# Mutating a minibinder against a YecA family protein

The target is a YecA family protein from unclassified Gammaproteobacteria.

Target sequence: MNYKELDILLIDAGTGSRAAECHGFLCGYLCVNDSVQEDMFRKYLLSDMSDQQMCAECCKQITELAVEVCLKIASEDFTLELLLPDESSPLSERSAALIEWCEGFLSGLGIAGVTDFDLLSFECRELIQDLYKICRLDADEINGCGEEEEAAFTELIEYVRMGAILLHVEMHKSAFGTNRLGVLH

Starting binder: SPKRTEPITFPEAFGRFLEAYERAAEEIRRRGGEDVEEQLERARAETFADFVADYRQSVLLEMAR

This is the structural model for those sequences.
């Protein structure tokens, strides 16, 4: 399911979540954990739902997306892609989606138990700080449309993508349960 | 180590990462030993972290423009 199909489903179901936020959440949570259960993402992504039948379809699609994230974030060929509006969308809309993705990622990471950033490598701490900076941007003030702005946005997406994979590499190498940075077990 | 003064495109930066890992992997395999797979995994992680740090500097330079 592409960005637009998932986003429409989530809006029509009244979930209060957007597709980029959901994908970011799954990526952040799955940096630490090997899977995500339905009751977990229902609590954090689908909490505002009013339609039980649409809830089942949302759960199905998010489950399928989570399986894809698990495979791609761990892949040695670096195939993970951020779920964002395509290049035909205005830069402001793509920027708003990236902000939502980063908010979701930080939320999923925190829910997975990563709260003590002093234990992160220098590179991962820089990534986390950069994601917070992105979250503080105002997408309504991003109104450039030149080739330089488009190129810079593309490179920023590639950095965030590589950063997510790096964090997974750092977290996933711990073999002892969820004993990763900020997780006490 | 010197700070990056000019941006680098993602394909070029990623290509340099792959080349750096290939060199490290060749050295590890040539030396051999019981822990070759663990050494290869460690080298990939370290080389990848170095690449991400360098590429971050490039992105910051572009954002400053």
């Amino acid at each position: 399911m592409n960005y637009k199909e998932l986003d429409i489903l989530l809006i029509d179901a009244g979930t209060g979540s957007r597709a980029a936020e959901c994908h970011g959440f799954l990526c952040g949570y799955l940096c630490v954990n090997d899977s995500v259960q339905e009751d977990m993402f229902r609590k954090y992504l689908l909490s505002d739902m009013s339609d039980q039948q649409m809830c089942a379809e949302c759960c199905k699609q998010i489950t399928e997306l989570a399986v894809e994230v698990c495979l791609k974030i761990a892949s040695e060929d670096f195939t993970l892609e951020l779920l964002l509006p395509d290049e035909s969308s205005p830069l402001s809309e793509r920027s708003a989606a990236l902000i939502e993705w980063c908010e979701g990622f930080l939320s999923g990471l925190g829910i997975a138990g990563v709260t003590d950033f002093d234990l992160l490598s220098f590179e991962c701490r820089e990534l986390i700080q950069d994601l917070y900076k992105i979250c503080r941007l105002d997408a309504d003030e991003i109104n450039g449309c030149g080739e330089e702005e488009e190129a810079a946005f593309t490179e920023l997406i590639e950095y965030v993508r590589m950063g997510a994979i790096l964090l997974h590499v750092e977290m996933h190498k711990s073999a002892f349960g969820t004993n990763r940075l900020g997780v006490l077990h | 180590s010197p700070k990056r003064t000019e941006p680098i495109t993602f394909p070029e930066a990623f290509g340099r990462f792959l080349e750096a890992y290939e060199r490290a992997a060749e050295e590890i395999r040539r030396r051999g030993g019981e822990d070759v797979e663990e050494q290869l995994e460690r080298a990939r992680a370290e080389t990848f972290a170095d690449f991400v740090a360098d590429y971050r500097q490039s992105v910051l330079l572009e954002m400053a423009r």

Every structure here is computer-generated, and every effect on binding is predicted by scoring those structures rather than measured.

## F to R at position 10

We begin by changing the binder's F to R at position 10, and the modelled interaction gets much weaker. F10, in the first helix, rests its ring against target E158 and M162, while its backbone hydrogen-bonds to target E155. With arginine, the binder cannot be placed reliably. A positive charge may look attractive beside glutamates, but this spot seems to prefer a nonpolar side chain.

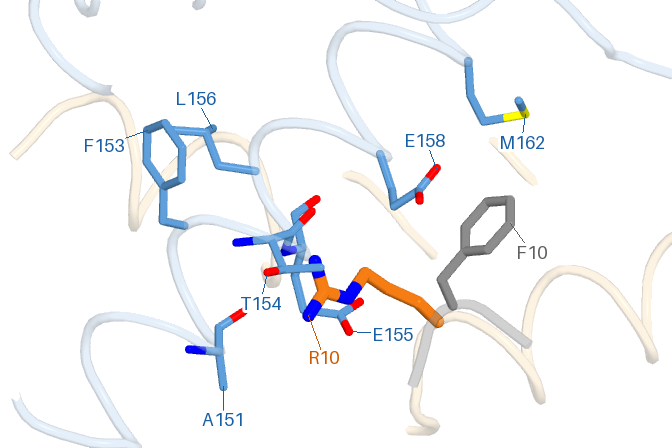
F to R at position 10, overlaid on the earlier pose, with the old side chain in gray, the new one in orange and target residues, including E155, E158 and M162, in blue. Dashes in these pictures mark polar contacts in a single prediction; only those that persist from model to model count as bonds in the text.

## F to W at position 14, A to Q at position 45

This variant pairs F to W at position 14 with A to Q at position 45, and it is far inferior by the score. Binder F14 lies against target F78 and M162, while A45, in the second helix, grazes target V169 and K173. No dependable pose emerges. Both mutations add bulk, so crowding at either site is plausible.

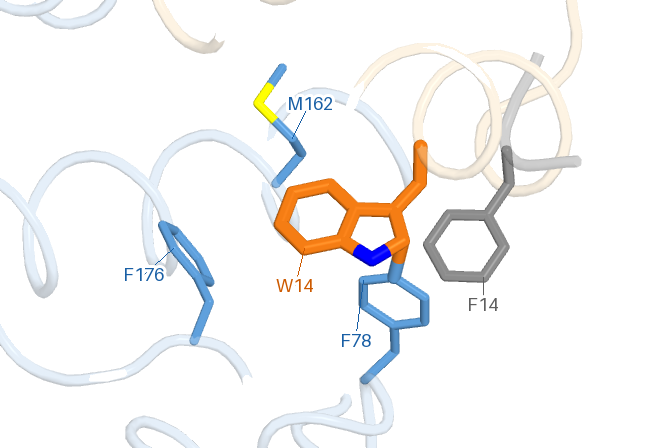
F to W at position 14, beside target F78, M162 and F176.

## R to H at position 56

Changing R to H at position 56 is predicted to be very harmful. From the binder's second helix, R56 stretches along target E126 and Y159 and forms salt bridges with E126 and D130. Histidine is shorter and mostly neutral, which may explain why the model finds no convincing arrangement.

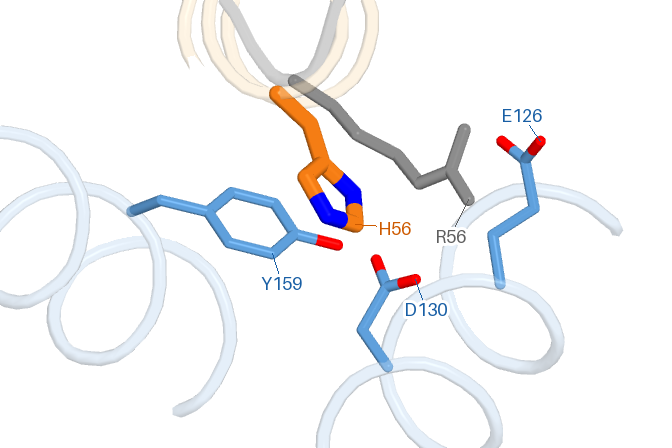
R to H at position 56, overlaid on the earlier pose near target E126, D130 and Y159.

## E to D at position 41, F to Y at position 51

With E to D at position 41 and F to Y at position 51, the modelled interaction weakens sharply. Binder E41 has no lasting contact, whereas F51 leans on target M162. Tyrosine might push a hydroxyl into nonpolar surroundings, and aspartate suits a helix less well than glutamate, but the pose is too uncertain to tell.

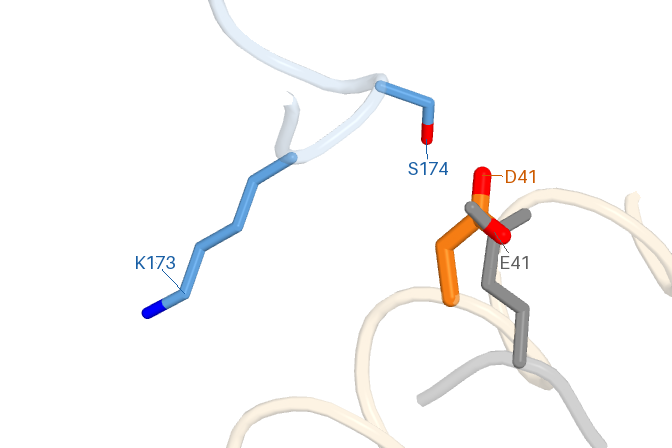
E to D at position 41, with target K173 and S174.

## F to Y at position 51, E to K at position 62

Now F to Y at position 51 comes with E to K at position 62, and the result is greatly inferior by the score. Binder E62 does not consistently touch the target, and the variant has no trustworthy pose. Suspicion falls on the recurring tyrosine beside target M162, although it is never tested alone.

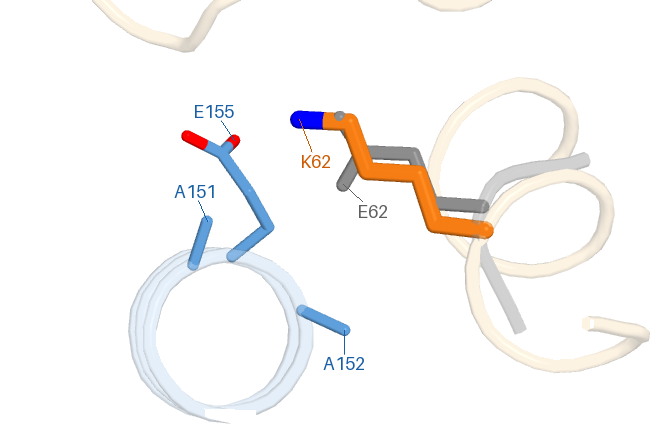
E to K at position 62, with target A151, A152 and E155.

## M to V at position 63

For M to V at position 63, the prediction is substantial harm. Binder M63 only brushes target L156, yet the variant's placement becomes unreliable. So light a contact does not explain the result, though valine's poorer fit to a helix might contribute.

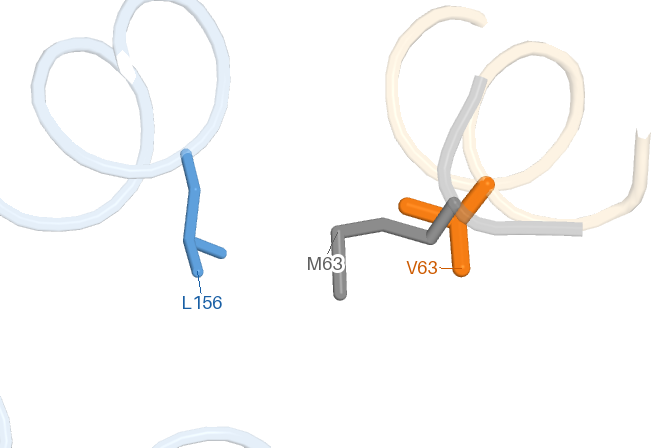
M to V at position 63, near target L156.

## R to H at position 44, Y to R at position 55

Combining R to H at position 44 with Y to R at position 55 makes the modelled interaction far weaker. Binder R44 forms a salt bridge with target E76. Binder Y55 nestles against target E158 and Y159 and hydrogen-bonds to the side chain and backbone of E155. Disrupting either site could explain why no clear pose survives.

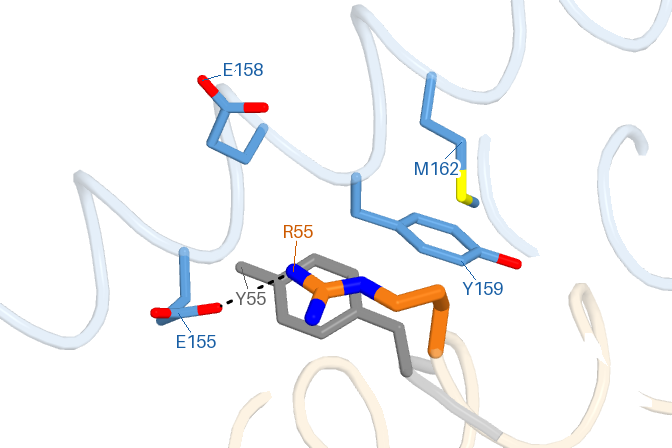
Y to R at position 55, among target E155, E158, Y159 and M162.

## F to W at position 48, E to H at position 62

Next come F to W at position 48 and E to H at position 62, which together are predicted to be strongly harmful. Binder F48 occupies a hydrophobic patch formed by target F78, M162, I165 and L166. Tryptophan may be too large for it, but there is no reliable structure to inspect, and the histidine could also matter.

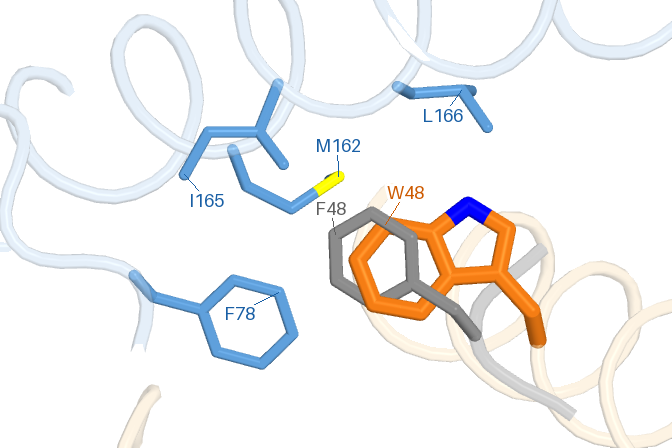
F to W at position 48, with target F78, M162, I165 and L166.

## F to M at position 10, R to P at position 44

The variant with F to M at position 10 and R to P at position 44 is markedly inferior by the score. It gives up the ring against target E158 and M162 and the charge facing target E76, and its pose is unresolved. Proline, lacking a backbone amide hydrogen, may also distort the binder's second helix.

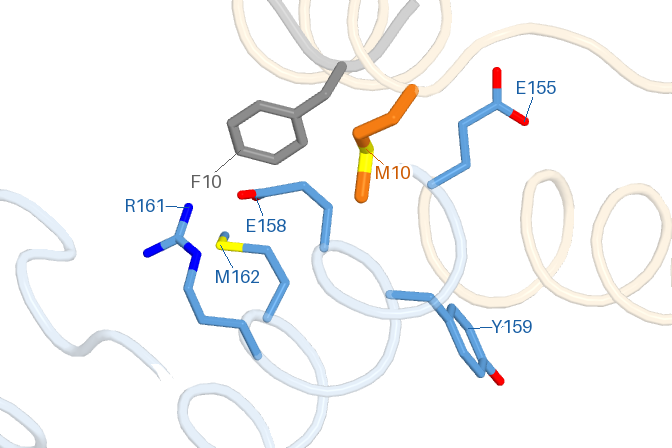
F to M at position 10, near target E155, E158 and M162.

## F to P at position 10, F to E at position 48

What about F to P at position 10 with F to E at position 48? The modelled interaction gets much weaker, and the binder finds no settled position. Both original rings touch target M162. Proline could disturb the first helix, while glutamate would probably be costly to bury against the hydrophobic patch.

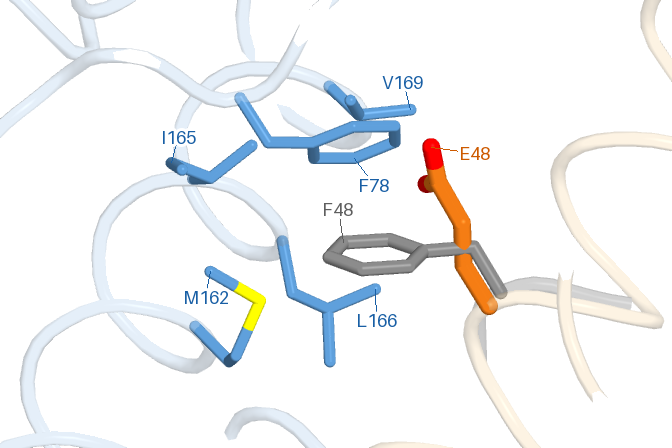
F to E at position 48, overlaid on the earlier pose with target F78, M162, I165 and L166.

## R to Q at position 56

On its own, R to Q at position 56 is predicted to do considerable harm. Glutamine can form hydrogen bonds, but it has no charge to pair with target E126 and D130. That is a plausible reason for the loss of a well-defined pose.

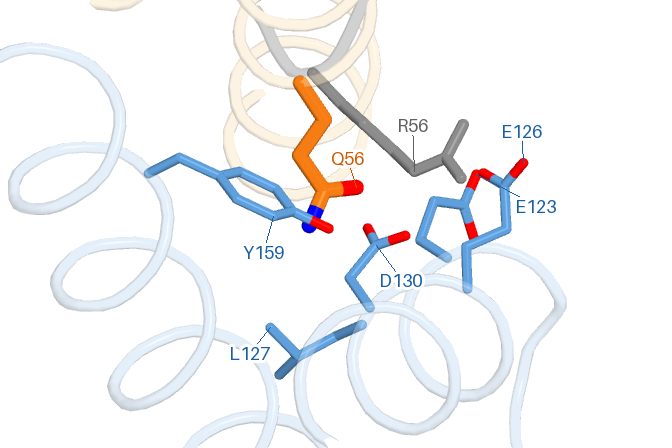
R to Q at position 56, overlaid on the earlier pose beside target E126, D130 and Y159.

## F to I at position 48, A to N at position 53

Here F to I at position 48 joins A to N at position 53, and the variant is far inferior by the score. Its placement is uncertain. Isoleucine is hydrophobic but may cover less of the surface around target F78 and L166. Binder A53 only skims target E123, though asparagine there could destabilize the helix.

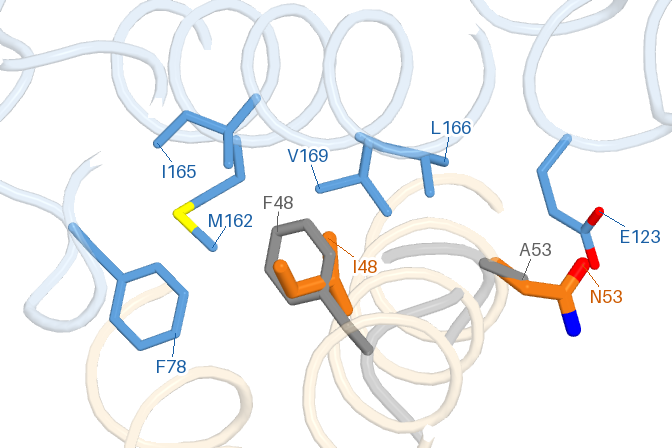
F to I at position 48 and A to N at position 53, with target F78, E123, M162, I165 and L166.

## F to L at position 10, E to R at position 62

With F to L at position 10 and E to R at position 62, the modelled interaction becomes much weaker. This time we have a pose to examine. Binder L10 still touches target E158 and M162, while R62 lies against target A152 and E155 and gains a salt bridge to E155.

However, target E155 loses its hydrogen bonds to the binder's backbone at position 10 and to the unchanged Y55. The new salt bridge seems a poor exchange for that network, though either mutation could be responsible for disturbing it.

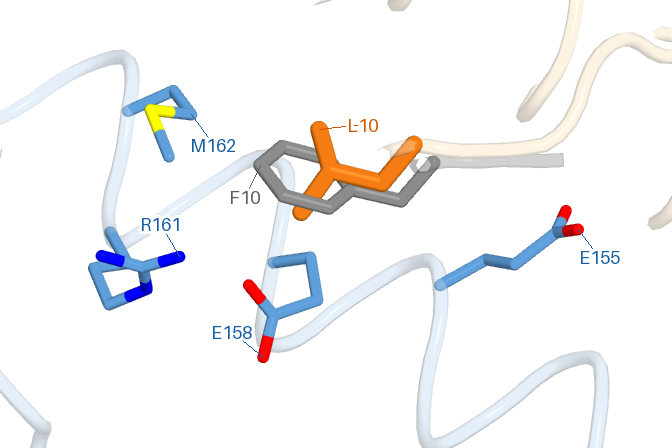
F to L at position 10, with target E155, E158, R161 and M162.

## R to M at position 56

Switching R to M at position 56 is predicted to be severely harmful, so the starting binder remains the best design so far. Methionine offers a long, flexible chain but cannot form salt bridges with target E126 and D130, and no credible pose appears. Taken with histidine and glutamine, it suggests that this site needs arginine's charged tip as well as its reach.

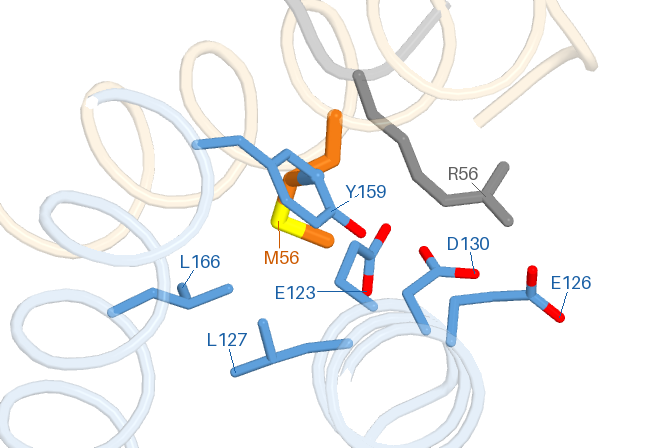
R to M at position 56, near target E126, D130 and Y159.

## T to P at position 9, Q to E at position 39

This variant combines T to P at position 9 with Q to E at position 39, and it is superior by the score. Both mutations are carried forward in the best design so far.

The contacts at these positions do not explain the gain. Binder position 9, in a loop, only grazes target E155 before and after, and position 39, in the second helix, has no persistent contact. Proline might stiffen the loop just ahead of F10, but neither mutation is tested separately.

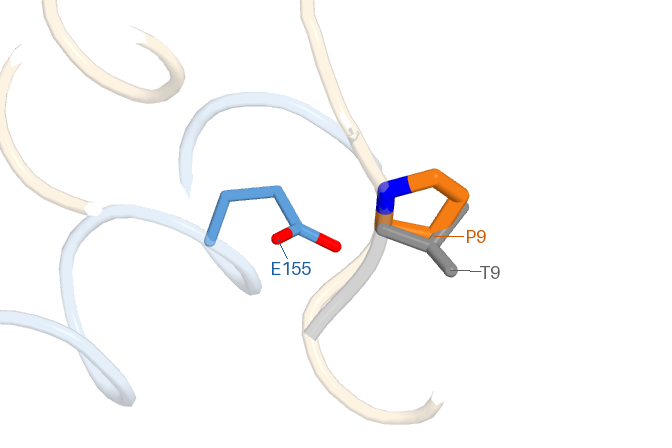
T to P at position 9, near target E155.

## E to L at position 62

Adding E to L at position 62 makes the modelled interaction stronger, and the mutation is kept. In the design carrying P9 and E39, binder E62 rests against target A152. Leucine retains that contact and also reaches target E155.

Leucine suits a helix, can lie along the nonpolar part of a glutamate, and removes a negative charge near an acidic surface, any of which may help. Lysine, histidine and arginine appear here only alongside other mutations, so their individual effects remain unknown.

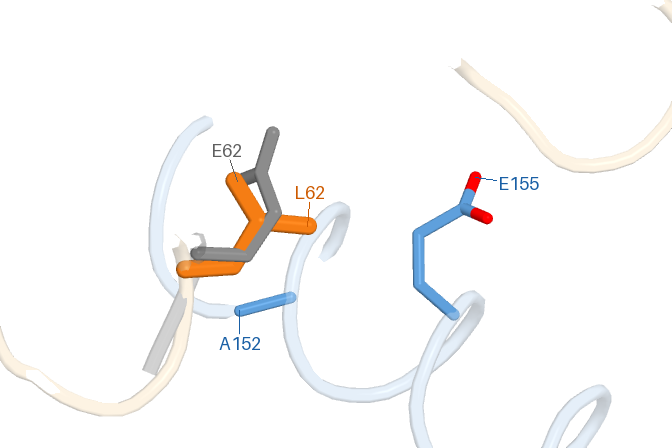
E to L at position 62, beside target A152 and E155.

## The resulting design and what the target favors

The best design overall carries T to P at position 9, Q to E at position 39 and E to L at position 62. It is far superior to the start by the score, and its interface is predicted with confidence.

Final sequence: SPKRTEPIPFPEAFGRFLEAYERAAEEIRRRGGEDVEEELERARAETFADFVADYRQSVLLLMAR

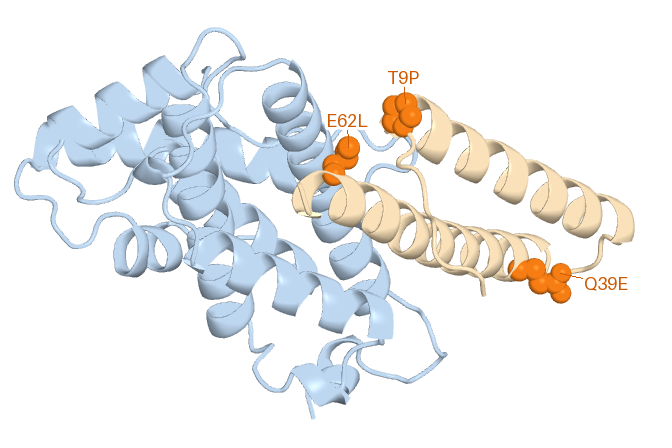
The whole final complex, with the target in pale blue, the binder in pale orange and the side chains that differ from the start as orange spheres.

Some unchanged binder residues also shift their contacts. V59 now reaches target Y159, M63 rests on target A152, and R65 forms a salt bridge with target E148. R44 still touches target E76, but without its salt bridge.

So what does this target want from a binder? The predictions favor phenylalanines at binder positions 10, 14, 48 and 51, which join the untested F17 in covering the surface around target F78 and M162. They favor keeping binder Y55 and the backbone of F10 hydrogen-bonded to target E155, and a long, positive arginine at position 56 facing target E126 and D130. The evidence is most direct for F10 and R56, since the other tested rings change only in paired mutations.

Toward the binder's end, the predictions favor leucine at position 62 and methionine over valine at 63. They argue against resizing the aromatic side chains or replacing them with charges, removing the charge at position 56, putting proline in the helices, and gaining a salt bridge at the expense of the hydrogen bonds around target E155.